# Substitutions in a nanobody modelled against a KaiB domain-containing protein

A loop leucine, with a second leucine immediately after it, is the most distinctive residue of this site on a KaiB domain-containing protein from Gemmatimonadota. The structures described here are models, so every effect on binding is a prediction, not a measurement.

Target sequence: MTVRLVLYVAGDTPRSRSARATLEWLADGGAEAVETEVVDVVEAPERADAARILLTPTLVREEPLPQRRVVGDLRVGAQVAEALGLSRAPRPPTEQQP

Starting nanobody: QVQLVESGGGLVQAGDSLRLSCAASGRTSDFAAMGWFRQAPGKERERVASIDLSEDSTDYADSVKGRFTISRDNAKRTLYLQMNTLKPEDTAVYYCAAAGRYSPPYWGQGTQVTVSS

Backbone model:
């Protein structure tokens, strides 16, 4: 029903920006309602430890259970969506999109 | 099955160096990352250093930059942490960690590092 995604990044680096772009693409593209959050592990290390984050970027699907994650390379959004079990349906034909 | 075993901890004086090792065994070919965390008494576990195994790139917490160096020996599946210019603030249990692309990390049991002033 609702998908909850949490992205763990370290600061504002090219890798962090690329990961954020992937997250935005994932949130925009499906029929699912998607909640997103970005956690900077430098500022919130306890959050990262509780989620068992070894390397940034890491994207975690917290809901629906069971939890899934993709570690490290988030540049190919279609692969990330597949790994997280996210549906990437085409935009409905009744909507005009930019 | 994956096992991680740390070694090299001990009691040293401020300014000394130590080298921690982490031997990985079992199915390790799919690791995407390895790294070191530490936890001082009464504090939360914190990231110290990590290596992205696909890009062979490293990252360090600000508190250890310039003093600690993470490295690895792929042939022996061993991760190292060279810790130079140790300070009492570095006193902690140091944990080796490794993760595949799609899994939570595996953790070792930890090795104690104690730095006296």
């Amino acid at each position: 029903m609702t998908v909850r995604l949490v992205l763990y990044v370290a600061g504002d680096t090219p890798r962090s920006r690329s990961a954020r772009a992937t997250l935005e693409w994932l949130a925009d593209g499906g029929a699912e309602a998607v909640e997103t959050e970005v956690v900077d592990v430098v500022e919130a290390p306890e959050r990262a430890d509780a989620a068992r984050i070894l390397l940034t970027p890491t994207l975690v699907r917290e809901e629906p259970l069971p939890q899934r994650r993709v570690v490290g390379d988030l540049r190919v959004g279609a692969q990330v969506a597949e790994a997280l079990g996210l549906s990437r349906a085409p935009r409905p034909p009744t909507e005009q999109q930019p | 099955q994956v096992q991680l075993v740390e070694s090299g901890g001990g009691l040293v004086q401020a300014g000394d160096s130590l080298r921690l090792s982490c031997a990985a065994s079992g199915r390790t070919s799919d690791f995407a990352a390895m790294g070191w965390f530490r936890q001082a008494p009464g504090k939360e576990r914190e990231r110290v250093a990590s290596i992205d195994l696909s890009e062979d790139s490293t990252d360090y917490a600000d508190s250890v930059k310039g003093r600690f160096t993470i490295s690895r020996d792929n042939a022996k599946r061993t991760l190292y942490l060279q810790m130079n210019t140790l300070k009492p603030e570095d006193t902690a249990v140091y944990y080796c960690a490794a993760a595949g692309r799609y899994s939570p990390p595996y953790w070792g049991q930890g090795t104690q590092v104690t730095v006296s002033s």

Numbering is sequential along each chain, without an antibody scheme. In the starting design, which is the first lead, nanobody Phe37, Ala97 and Pro105 surround target Leu54, while nanobody Ala33 and Asp52 lie against target Leu55. CDR3 Arg101 pairs its backbone with target Val71, in a strand, and CDR2 Glu55 forms a salt bridge with target Arg15. All substitutions are in the nanobody.

1. G100S+S103T leaves predicted binding about the same. CDR3 position 100 only grazes target Val71, whether glycine or serine. Thr103 keeps the faint contact with target Arg69 and adds an equally faint one with Val71. Neither small polar side chain engages the strand closely, and the starting design remains the current lead.

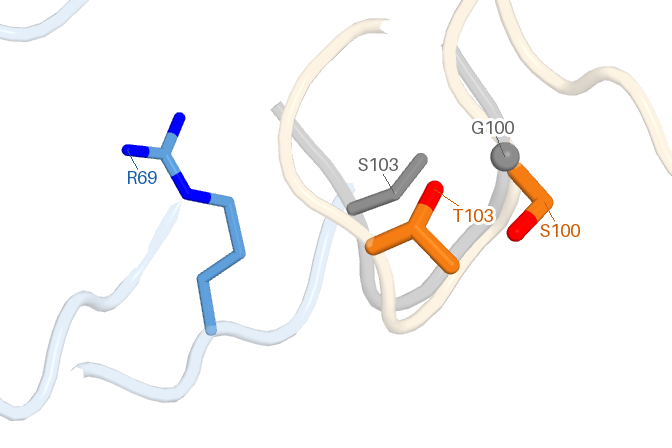
G100S+S103T near target Arg69, with old side chains in gray, new ones in orange and target residues in blue. Here and below, any dashes link polar atoms that lie close in one sampled model; the text follows the consensus of the predictions, so the two can differ.

2. With S50H+Y102V, the modelled interaction gets much weaker. In the lead, CDR2 Ser50 sits at the edge of target Leu54, and the CDR3 Tyr102 ring rests on target Val70 and Ala83. The mutant has no reliable docked arrangement from which to read new contacts. Valine may be too short to replace the ring, or histidine may crowd the leucine.

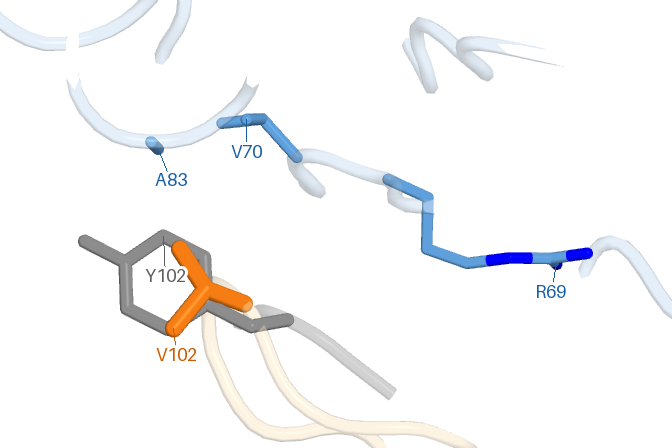
Y102V beside target Arg69, Val70 and Ala83.

3. D52N is a poorer predicted binder. This CDR2 residue lies against target Leu55 both before and after, so the contacts do not explain the loss. Asparagine keeps the shape of aspartate but lacks its negative charge, which may matter with target Arg15 nearby.

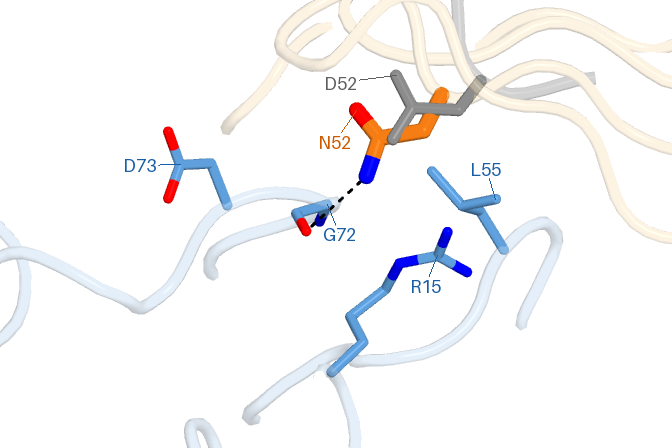
D52N with target Arg15, Leu55, Gly72 and Asp73.

4. P104N strengthens the modelled interaction. CDR3 Pro104 merely brushes target Arg69, whereas asparagine hydrogen-bonds to it, plausibly because an amide is a better partner for arginine than the proline ring. Elsewhere, nanobody Arg47 and Ser50 settle against target Leu54, and nanobody Arg101 trades its packing on target Val70 and Asp73 for a hydrogen bond to Gln79. This mutant becomes the current lead.

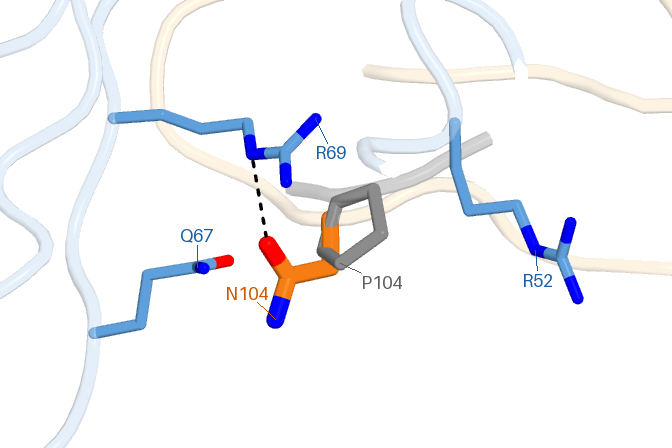
P104N among target Arg52, Gln67 and Arg69.

5. G100R makes no appreciable difference to predicted binding. Despite its length and charge, the arginine skims target Val71 just as glycine does, suggesting that it points away from the interface. Nanobody Pro105 loses its packing against target Arg52 at no evident cost. The lead is unchanged.

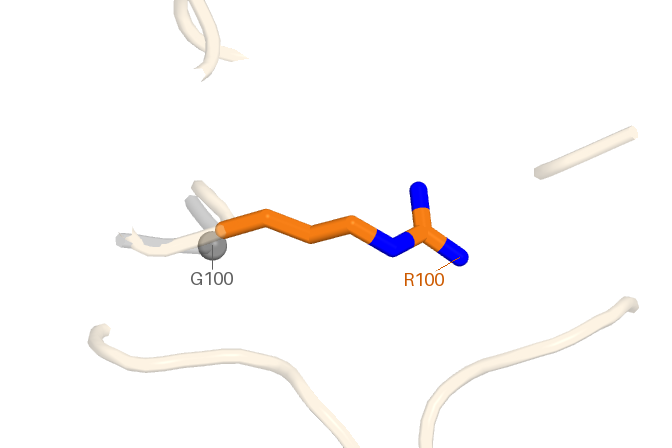
G100R, with no target residue close enough to be drawn.

6. A99V+G100R is a better predicted binder. CDR3 Ala99 hardly reaches target Leu54, but the branched, nonpolar valine fits against both Leu54 and Val71, linking the target's loop and strand. Arg100 stays peripheral, and nanobody Pro105 again loosens from target Arg52. Because G100R alone is neutral in the same background, the gain most likely comes from Val99. Both substitutions enter the current lead.

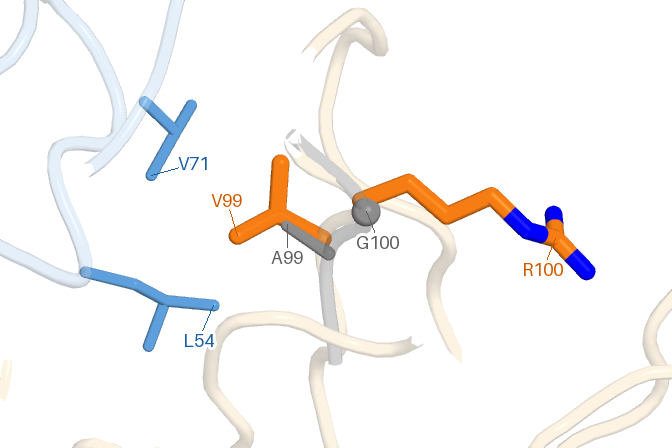
A99V+G100R with target Leu54 and Val71.

7. The modelled interaction gets weaker with D52N+R101S. In the current lead, nanobody Asp52 forms a salt bridge with target Arg15; asparagine loses it while staying against Leu55. Ser101 preserves the backbone pairing with target Val71 but gives up the arginine's contacts with Asp73 and Gln79. D52N is already unfavorable alone in mutant 3, so any separate cost of R101S is uncertain. Neither is kept.

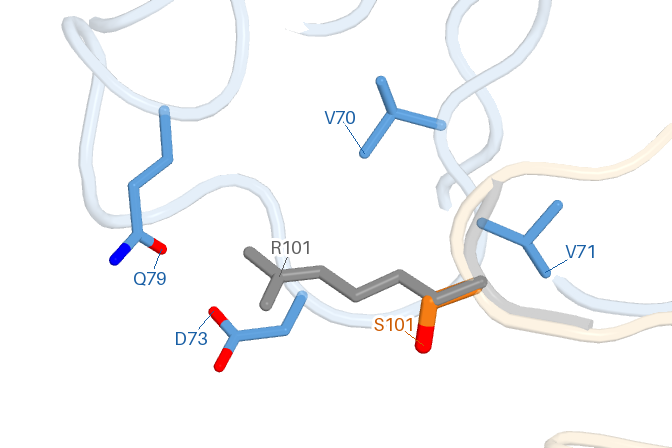
R101S with target Val70, Val71, Asp73 and Gln79.

8. A32L leaves the modelled interaction essentially level. The longer CDR1 side chain turns glancing contacts with target Leu55 and Val71 into close packing. Meanwhile, nanobody Ser50 loses both its packing on target Leu54 and a hydrogen bond to that residue's backbone. The gains and losses may cancel, and the lead stays as it is.

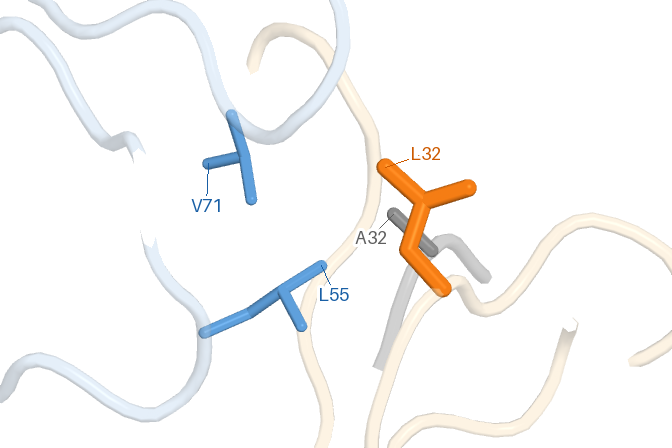
A32L beside target Leu55 and Val71.

9. With A32L+E55D+P105L, the modelled interaction gets stronger. Leu32 again covers target Leu55 and Val71. At the end of CDR3, Leu105 nestles against target Arg52 and Leu54, where proline only skirts Arg52 and Arg69. The shorter Asp55 gives up the glutamate's salt bridge with target Arg15.

Nanobody Arg45 gains a backbone hydrogen bond to target Arg52, and nanobody Arg101 returns to target Val70. Nanobody Phe37 leaves target Leu54, and the Ser50 hydrogen bond is lost. The added nonpolar packing of Leu105 is a plausible source of the gain, but it is not tested alone. All three substitutions pass into the current lead.

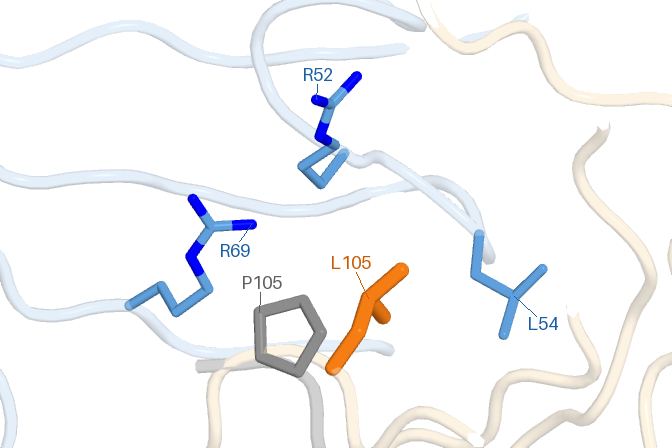
P105L with target Arg52, Leu54 and Arg69.

10. D52E+A98M+L105F is a far poorer predicted binder. The substituted positions explain little: Glu52 retains the contacts with target Arg15 and Leu55, CDR3 Met98 remains marginal to Leu54, and Phe105 still meets Arg52 and Leu54. However, nanobody Arg45 disengages from target Arg52, and Asn104 loses its hydrogen bond to target Arg69. The larger side chains may shift the interface, even though nanobody Phe37 regains target Leu54.

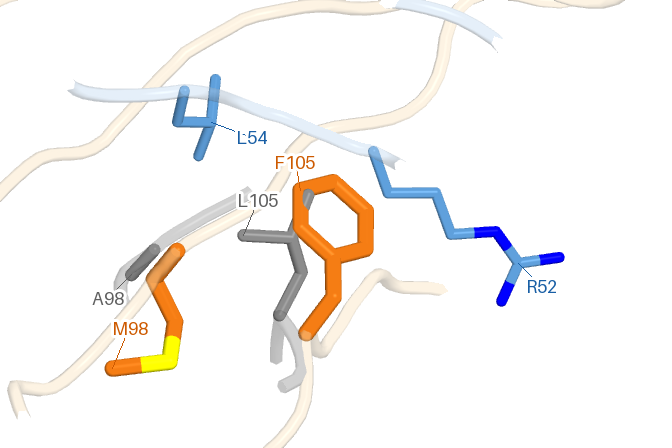
A98M+L105F near target Arg52 and Leu54.

11. G35I+Y102F+L105G greatly weakens the modelled interaction. Gly105, having no side chain, loses target Arg52 and scarcely reaches Leu54. CDR1 Ile35 now presses on Leu54, as do nanobody Phe37 and Ala97, while Ala33 loses both target leucines. Phe102 keeps the tyrosine's contacts with target Val70 and Ala83. A reshaped pocket around Leu54 may be responsible, although the missing tyrosine hydroxyl cannot be excluded.

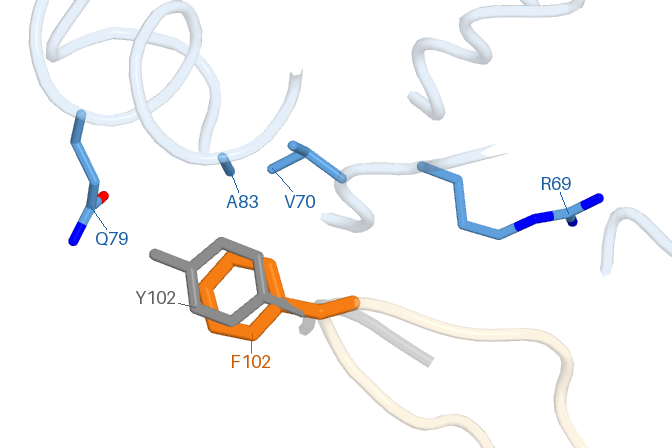
Y102F with target Arg69, Val70, Gln79 and Ala83.

12. Predicted binding falls sharply with S50R+S103A+L105I. Arg50 keeps the serine's packing on target Leu54 and adds a hydrogen bond to its backbone, while Ala103 remains peripheral. Ile105, branched closer to the backbone than leucine, holds target Arg52 but loses Leu54, which nanobody Phe37 picks up. The bond from Asn104 to target Arg69 also disappears. These losses may outweigh the new hydrogen bond, and the lead stands.

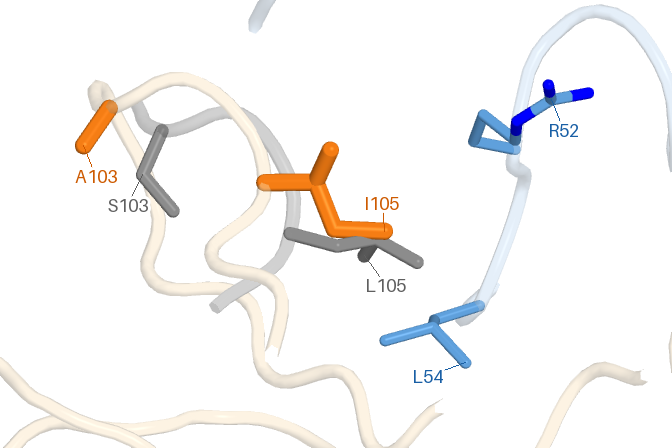
S103A+L105I near target Arg52 and Leu54.

13. S54A has little effect on the modelled interaction. Neither serine nor alanine at this CDR2 position makes lasting contact with the target, so the hydroxyl appears dispensable. The current lead keeps serine.

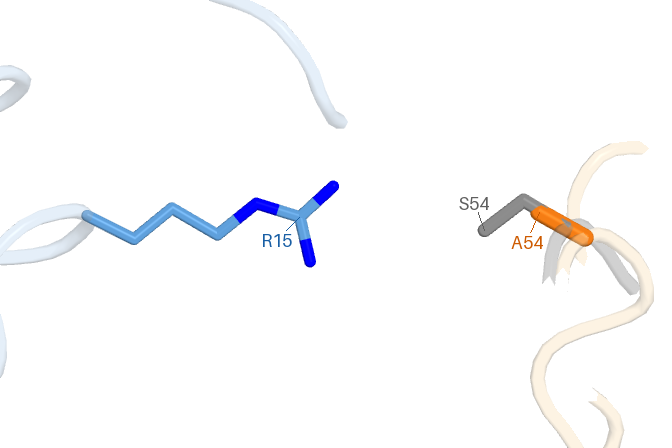
S54A in the vicinity of target Arg15.

14. V99K+S103Y makes a much poorer predicted binder. No dependable model of the complex emerges, so any explanation rests on the lead. Lysine would put a charge where Val99 meets the nonpolar target Leu54 and Val71. Tyrosine would add a large ring where Ser103 lightly touches target Arg69 and Val71. Either could disrupt the fit.

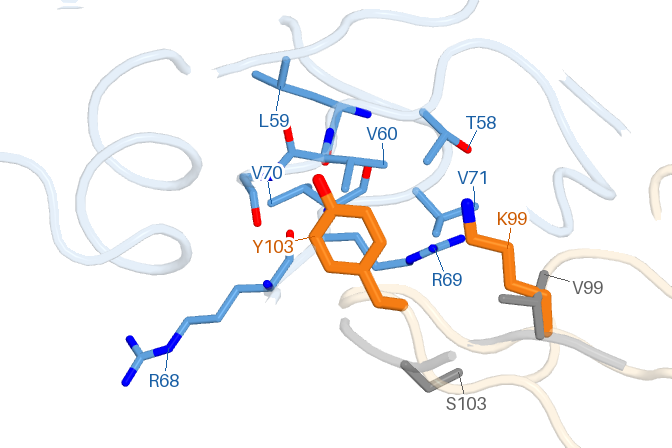
V99K+S103Y laid onto the earlier design's pose, with target residues including Arg69, Val70 and Val71.

15. The modelled interaction becomes far weaker with L32W+A97I+Y102F. Trp32 loses the leucine's close fit to target Leu55 and Val71 and only skims Val71 and Asp73, suggesting that it is too large. CDR3 Ile97 moves against target Leu54, and Phe102 stays on Val70 and Ala83. Nanobody Phe37, Arg47 and Ser50 gain contacts with Leu54, but the hydrogen bonds from Arg45 to target Arg52 and from Asn104 to target Arg69 are lost. No single substitution can be assigned the decline.

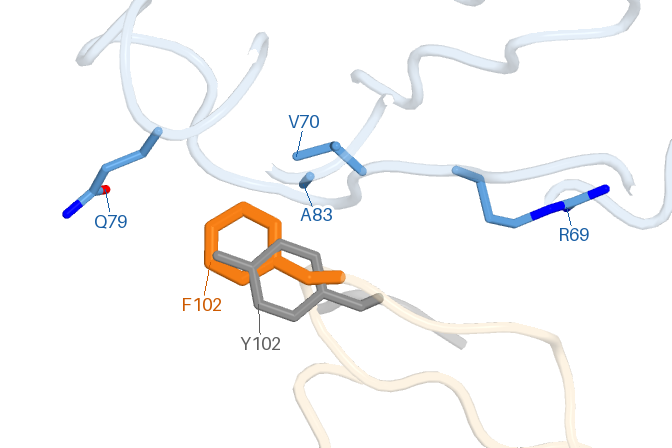
Y102F alongside target Arg69, Val70, Gln79 and Ala83.

16. S54L is predicted to bind about as well as the current lead. Leucine, like the serine it replaces, finds no stable partner on the target, so its added nonpolar surface seems to go unused. It is not carried forward.

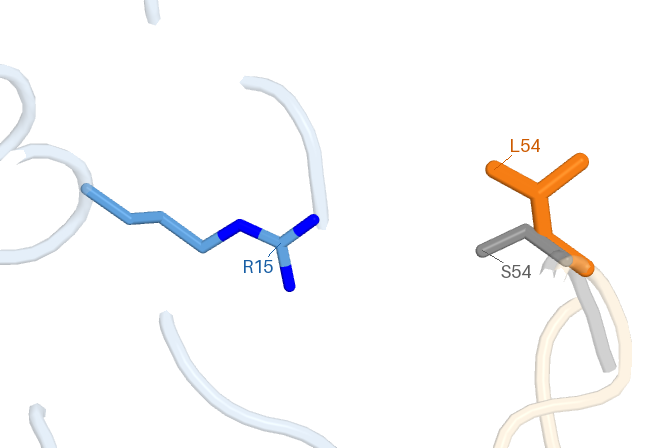
S54L in the vicinity of target Arg15.

17. S50Y+R101Y+Y102W is a much poorer predicted binder. Tyr50 lies against target Leu54 as serine does. Tyr101 keeps the hydrogen bonds to the backbone of target Val71 and Asp73 and adds packing on Val71, but loses the bond to Gln79. Trp102 leaves target Ala83 and only brushes Arg69 and Val70. Nanobody Phe37 and Arg47 gain contacts with target Leu54, while Phe37 and Arg45 lose contacts with target Arg52. Together, the rings may be too bulky for the lead's arrangement.

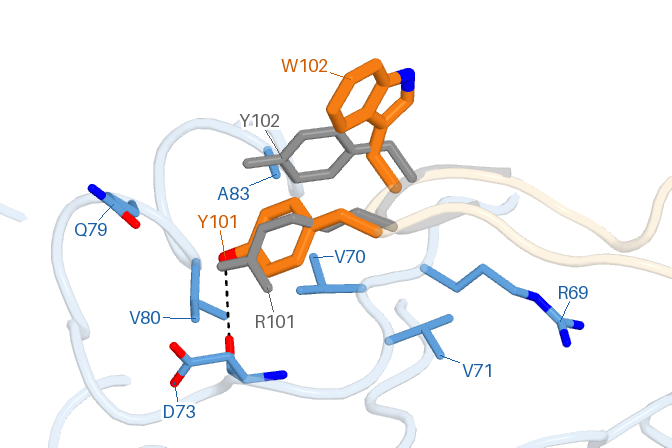
R101Y+Y102W with target Val70, Val71, Asp73, Gln79 and Ala83.

The best design overall is mutant 9, which carries A32L+E55D+A99V+G100R+P104N+P105L. It is a far better predicted binder than the starting nanobody, and its interface is modelled with confidence.

Final nanobody: QVQLVESGGGLVQAGDSLRLSCAASGRTSDFLAMGWFRQAPGKERERVASIDLSDDSTDYADSVKGRFTISRDNAKRTLYLQMNTLKPEDTAVYYCAAVRRYSNLYWGQGTQVTVSS

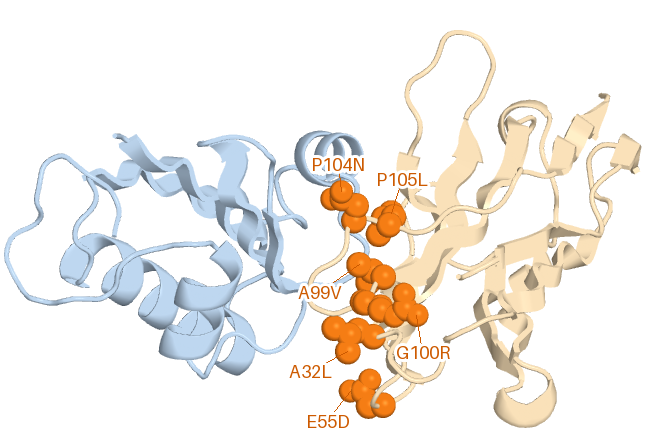
The final complex, with the target in pale blue, the nanobody in pale orange and side chains that differ from the start as orange spheres.

The predictions favor medium-sized aliphatic side chains over target Leu54, Leu55 and Val71. Nanobody Val99 has the clearest support, while Leu32 and Leu105 contribute packing as part of a combined gain. Around this patch, the models favor Asn104 facing target Arg69 and the negatively charged Asp52 near target Arg15. The final design also retains Arg101, whose backbone pairs with target Val71, and Tyr102, which spans target Val70 and Ala83. Its framework Phe37, Arg45 and Trp107 close around target Arg52.

Nanobody positions 54 and 100 tolerate the substitutions tried, with no predicted benefit. Removing the charge at nanobody position 52 is disfavored. So are the mutants that put bulk at 35, 50, 97 or 98, tryptophan at 32 or lysine at 99, or that replace Tyr102 or Leu105, although each of these changes occurs only in combination. Extra contact with target Leu54 does not by itself improve predicted binding, and the models prefer designs that cover it while keeping their hold on target Arg52 and Arg69.